Q: The target is bacterial orotate phosphoribosyltransferase: MSQDQVLDIFRNSEALLEGHFRLTSGRHSNRYVQCAQVLQHPPYTERLSRHLAALLRKGVGLPDVVIGPAMGGILVAYEVGRALGVRAIFTEREKGLMTLRRNFVVRPGETVVVCEDVVTTGGSVREVIDVATAAGGRVAAVAALVDRSNGQVDFGVPFFAALSMEVLSWPPEECPLCKEGTPAIKPGSRT

The starting minibinder is: QEEEKEELEAELEELEKELAKLMQKYNEKYGDDDDDFDAEDEELQKEMVDVLIEIMEVRARLQ

Predicted starting complex, target first:
Amino acid sequence: MSQDQVLDIFRNSEALLEGHFRLTSGRHSNRYVQCAQVLQHPPYTERLSRHLAALLRKGVGLPDVVIGPAMGGILVAYEVGRALGVRAIFTEREKGLMTLRRNFVVRPGETVVVCEDVVTTGGSVREVIDVATAAGGRVAAVAALVDRSNGQVDFGVPFFAALSMEVLSWPPEECPLCKEGTPAIKPGSRT
Amino acid sequence: QEEEKEELEAELEELEKELAKLMQKYNEKYGDDDDDFDAEDEELQKEMVDVLIEIMEVRARLQ
């Protein structure tokens, strides 16, 4: 799958917008990514996850299990696991703690791939790596639909992304797009 | 058997619509951050996970 085909999916689902945006944090940005817009389309999720599975198989081989954190990581792990023919499990937060529930297990010695929909800071992925490692698993790779970390994350293992993109953000008083005079809009408006 | 498949496919379609609705709600609240899920919204997590598990169960029966 080419990068242009990946971009077409994100554009056709309206998951990737360029412009001048006001984020929930109050910061301004030149791009907005909403992976739920992709994930609501099972065929797109399946196609992107097959692409990730191919990258994983080529890069690190076949894992024993794929795991992703709730929420978006569940769907990506499921579809990547389906594409690889391996089991897929997920973590959930329970009183703030990233946890395996529902009798899901990682067995000692199993190779693990951690899946996520979007990586910005990588915090949730690191928590899942810790859960898998504490169970005796060996995390071999991370896979995500979108890497928007701007190169600021290092998981200590290979990181594969269907789409890698730079997202710039600024406080409103420092926003160059405000200085250009275009108004900032809140993304997700339906008008 | 044909009726069961049609009923499972209809159930899957409804579950996928419900999931999309819940994902939209999640994205409106958290969609531009990869921050950890707020502990106060564990109820939304539970709703979404319950729907996802039903989807996976229905898909398994359709195989």

A: All structures and outcomes here come from computed predictions, not measurements.

Q: What does E16→N + A20→H do? In the binder's first helix, E16 touches target P42 and A20 touches target Q40.

A: It is expected to help, and becomes the parent sequence. N16 only grazes P42, while H20 adds a hydrogen bond to Q40, plausibly suiting that polar amide. Binder loop residues D35 and F37 also gain contacts, so the credit is uncertain.

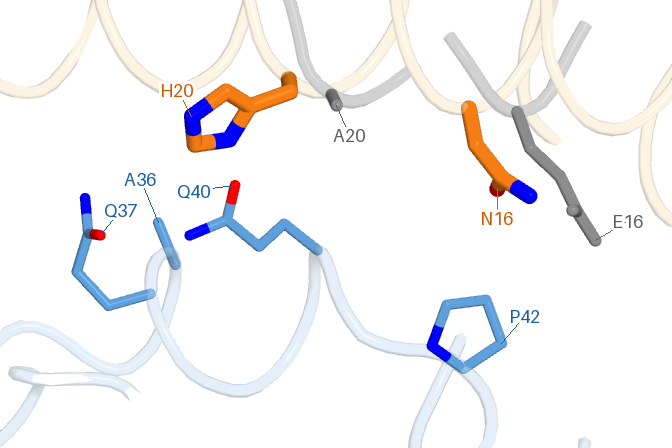
E16→N + A20→H is shown with old side chains gray, new ones orange, and target A36, Q37, Q40 and P42 blue. Each close-up shows one of several predicted models, with close polar atoms joined by dashes; the text goes by what most predictions agree on, which may be fewer bonds.

Q: And I53→L, in the second helix, where isoleucine rests against target F90 and R102?

A: The prediction hardly moves, so the parent sequence stays. Leucine, similarly sized and nonpolar, keeps both contacts.

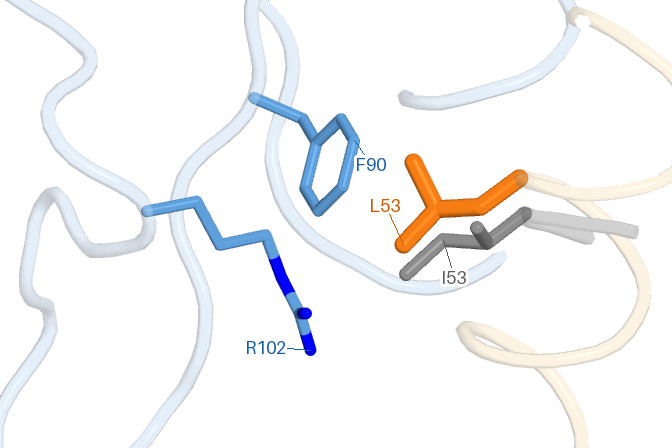
I53→L appears beside target F90 and R102.

Q: What about D35→N + L44→F + V49→T + R59→V? D35 hydrogen-bonds to target T121, L44 grazes target M71, V49 meets target F90 and E92, and R59 touches target Y78 and salt-bridges target E79.

A: This is predicted to diminish binding and is dropped. No reliable bound arrangement emerges. Losing the salt bridge or putting a hydroxyl beside F90 might contribute.

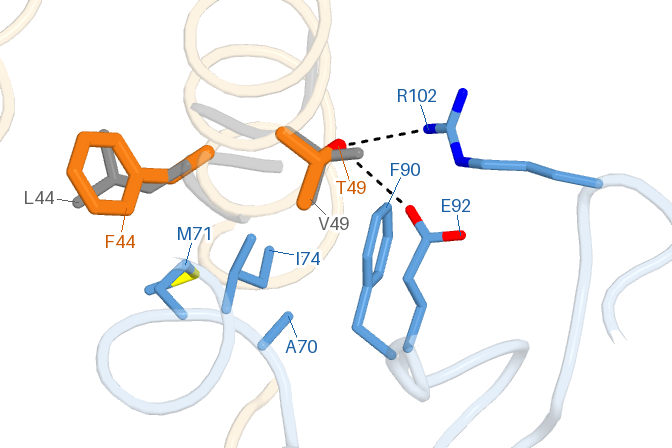
V49→T + L44→F is shown near target M71, F90 and E92.

Q: How does E28→D + D35→G fare? E28 has no stable contact, while D35 bonds to target T121.

A: It comes out about level and is not kept. D28 brushes target G188 and R190. Glycine loses the T121 bonds, suggesting they are dispensable.

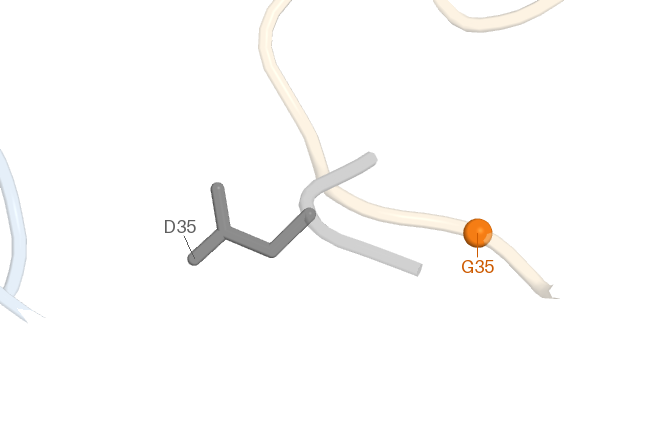
D35→G is shown with the old binder overlaid on the new pose.

Q: And E28→R + D35→T + F37→A + V49→I? E28 is free, D35 bonds to target T121, F37 touches target R93, and V49 meets target F90 and E92.

A: The calculation is indifferent, and the parent sequence stands. I49 adds target A70 and M71, but the other three hold no contacts, and binder E42 and Q45 lose some. Gains and losses may cancel.

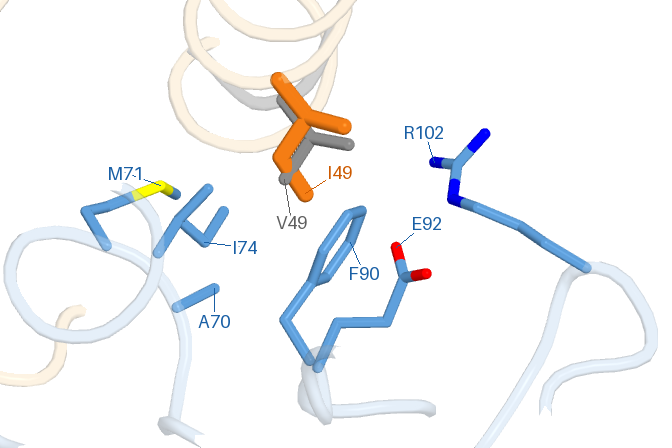
V49→I appears among target A70, M71, F90 and E92.

Q: What of D33→E, where the loop aspartate skims target L23 and S25?

A: No real difference is predicted, so it is left out. The longer acid only skims target L23, T120 and R148, and binder F37 leaves target R93.

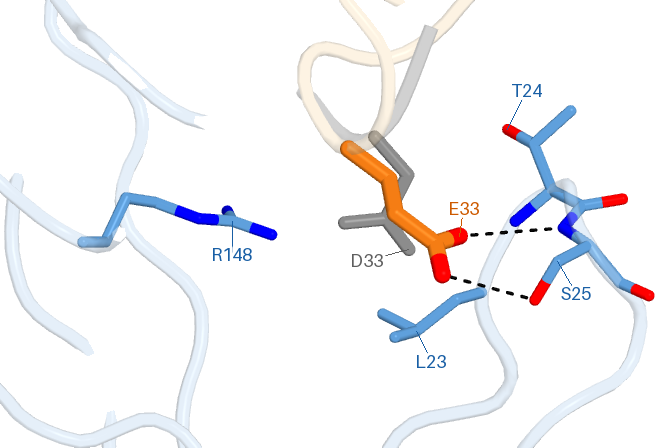
D33→E is shown near target L23, T24, S25 and R148.

Q: And D36→A, at a loop position without a steady partner?

A: It is computed as neutral and not adopted. Alanine finds no partner either, though binder Q45 loses target A70.

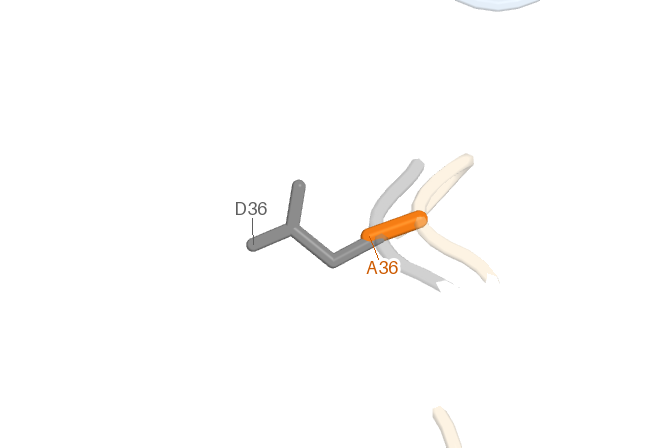
D36→A is shown in close-up.

Q: What happens with E42→Y + V49→R? E42 hydrogen-bonds to the backbone of target K95 and G96, and V49 lies against target F90 and E92.

A: It is expected to hurt badly and is discarded. With no trustworthy pose, the cause is uncertain, but a long, charged arginine may fit poorly beside F90, and tyrosine may forfeit the backbone bonds.

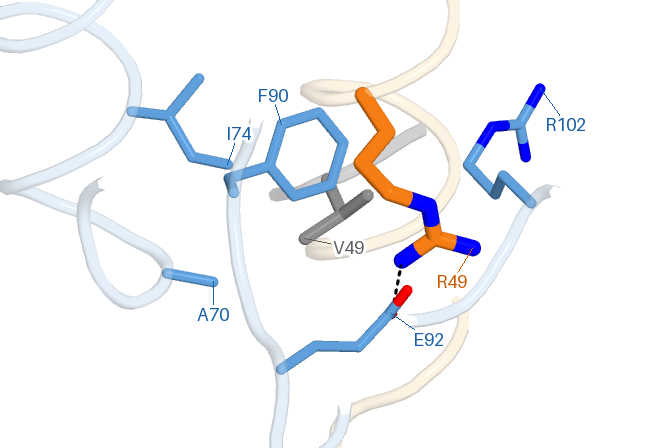
V49→R appears among target A70, I74, F90, E92 and R102.

Q: And H20→Y + Y30→N + F37→E + I53→Y? H20 bonds to target Q40, Y30 is unengaged, F37 touches target R93, and I53 meets target F90 and R102.

A: The calculation disfavors this design, so it is dropped. It has no dependable placement. The bulkier tyrosines might crowd the interface, but no change is isolated.

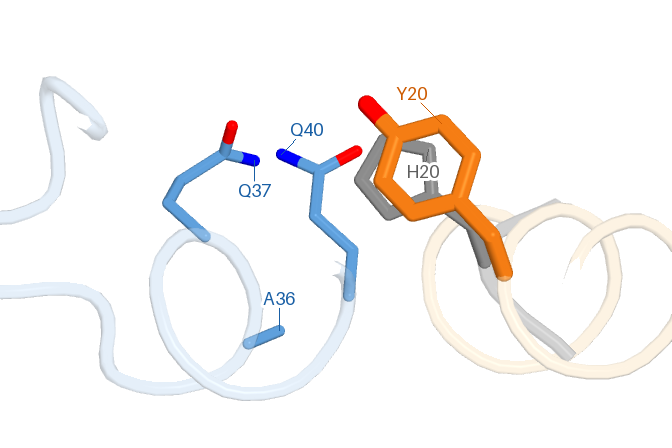
H20→Y is shown beside target A36, Q37 and Q40.

Q: What about M48→Q + L52→A in the second helix? M48 touches target M71, and L52 touches target I74 and L75.

A: The pair is predicted to boost binding and is carried forward. Q48 keeps M71, while A52 keeps only I74. Binder D32 and D36 gain hydrogen bonds to target Y32 and T121, though some packing elsewhere disappears. The smaller alanine may let the binder settle differently.

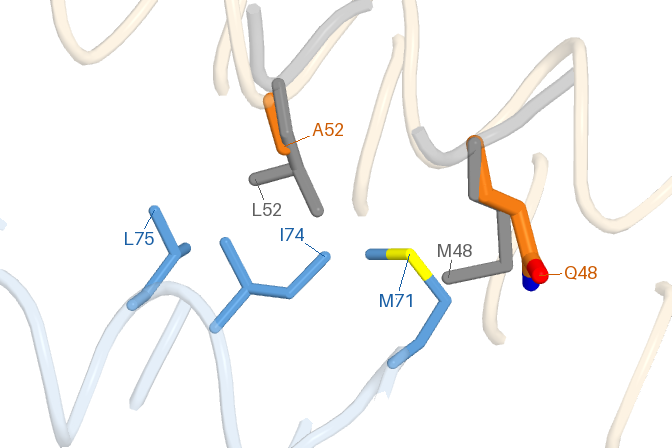
M48→Q + L52→A appears against target M71, I74 and L75.

Q: And V49→I alone, with valine now touching just target F90?

A: The calculation favors it, and it joins the parent sequence. Isoleucine reaches target A70 and E92 as well as F90, so its extra carbon probably fills spare room. Binder A60 and Q63 also gain contacts with target Y78 and R82.

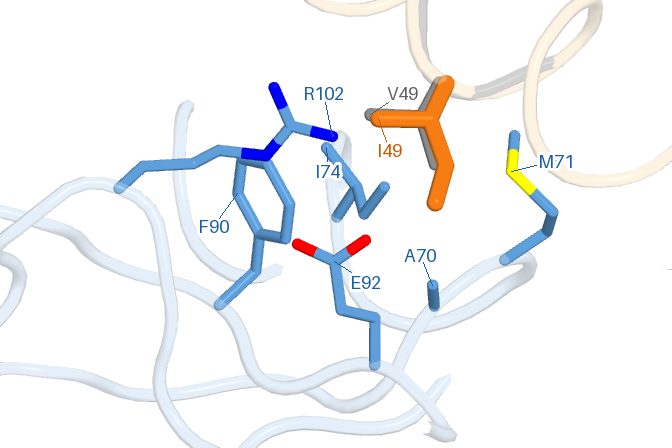
V49→I is shown among target A70, F90 and E92.

Q: How about E6→A + F37→W? Neither residue currently has a stable contact.

A: This is expected to hurt and is not kept. W37 lies against target R93, but the contacts of binder A60 and Q63 vanish, perhaps outweighing that gain.

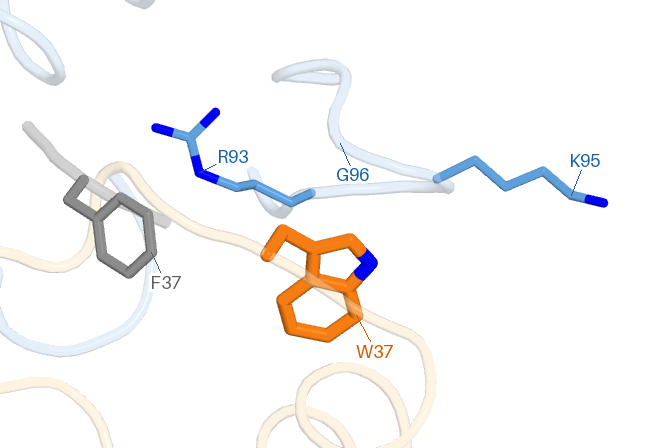
F37→W appears near target R93, K95 and G96, with the old binder overlaid on the new pose.

Q: And D33→E + F37→W? D33 now touches target L23 and T24 and hydrogen-bonds to target S25, while F37 is free.

A: Binding is predicted to diminish, so the parent sequence stays. E33 adds bonds to the backbone of T24 and S25, and W37 meets target A70 and M71. However, binder D36, M56 and R59 each lose a packing contact, which may cost more.

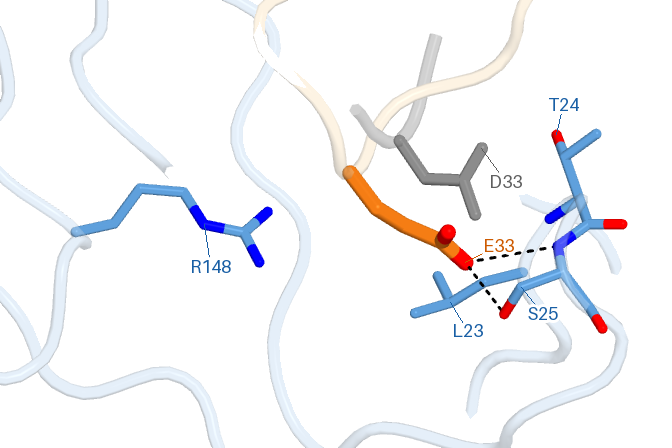
D33→E is shown beside target L23, T24, S25 and R148.

Q: What of D33→E + D41→S? D33 has those same partners, and D41, in the second helix, has none.

A: The pair is disfavored by the calculation and set aside. Neither new residue holds the target. The binder shifts, and its D32 and D36 lose their bonds to target Y32 and T121, a possible cause.

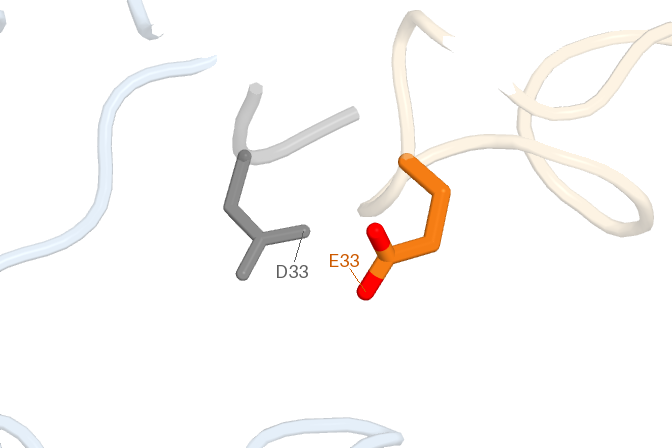
D33→E is shown with the old binder laid over the new pose.

Q: And Q24→L + Y26→M + F37→W + M56→F? Q24 grazes target Q37, Y26 and F37 are free, and M56 touches target I74, Y78 and F90, its backbone bonding to Y78.

A: This is expected to help and becomes the parent sequence. In a shifted pose, L24 meets target Q34, W37 lies along target R93, K95 and G96, and F56 covers target I74, L75 and Y78. M26 stays free. Binder H20, N27 and E42 gain hydrogen bonds, while D32 loses one. Phenylalanine plausibly suits that hydrophobic patch, but no change earns sole credit, and W37 also appears in two disfavored designs.

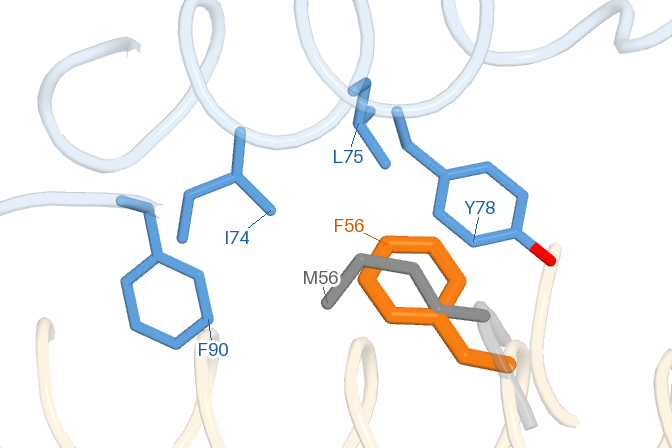
M56→F appears against target I74, L75, Y78 and F90.

Q: What about E7→A + D33→E, with neither residue now steadily touching the target?

A: Predicted binding is essentially unchanged, and the pair is not adopted. E33 reaches target S25, apparently to little effect.

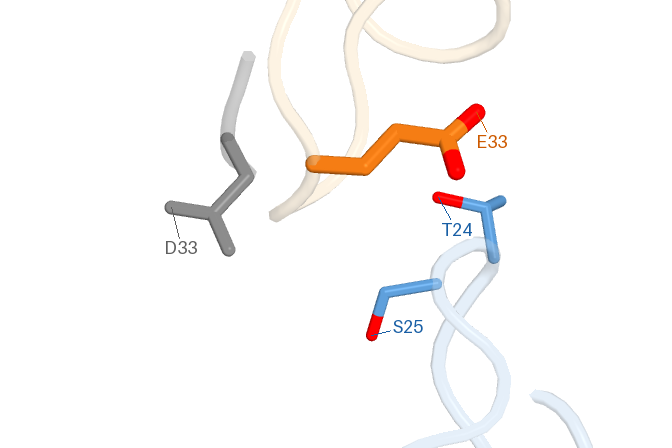
D33→E is shown near target T24 and S25.

Q: Which design is best overall?

A: It carries E16→N + A20→H + Q24→L + Y26→M + F37→W + M48→Q + V49→I + L52→A + M56→F. The calculation strongly favors it over the start, with moderate confidence in its interface: QEEEKEELEAELEELNKELHKLMLKMNEKYGDDDDDWDAEDEELQKEQIDVAIEIFEVRARLQ

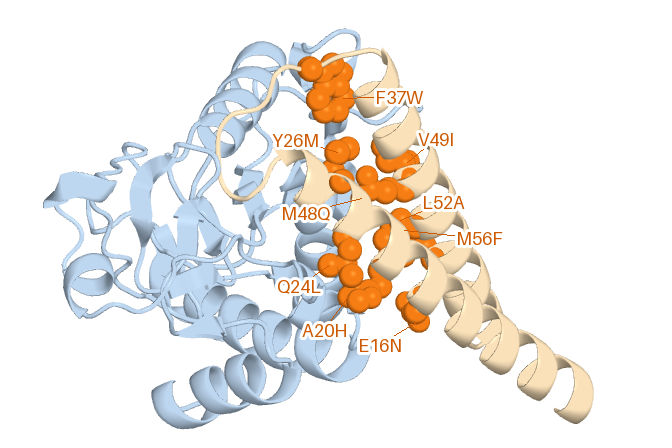
The final complex shows the target pale blue, the binder pale orange, and side chains differing from the start as orange spheres.

Q: What does this target want from a binder?

A: The predictions favor a nonpolar core: binder L19 and an aromatic F56 on the target helix bearing I74, L75 and Y78, and binder I49 beside target F90. Only V49→I is shown to help by itself. A small residue at binder position 52 is favored together with Q48, which lies against target M71.

Around that core, they favor hydrogen bonds from binder H20 and N27 to target Q37, Q40 and Q34, and from binder E42 and Q45 to the backbone of target K95 and R93. Binder L24 and W37 add packing, and R59 pairs with target E79, despite the like charge of target R82 nearby.

They argue against combinations that put arginine or threonine at binder position 49, put tyrosine at 20, 42 or 53, or remove R59, though none is tested alone. Extra loop contacts also seem a poor trade when the end of the second helix loses contact with the target.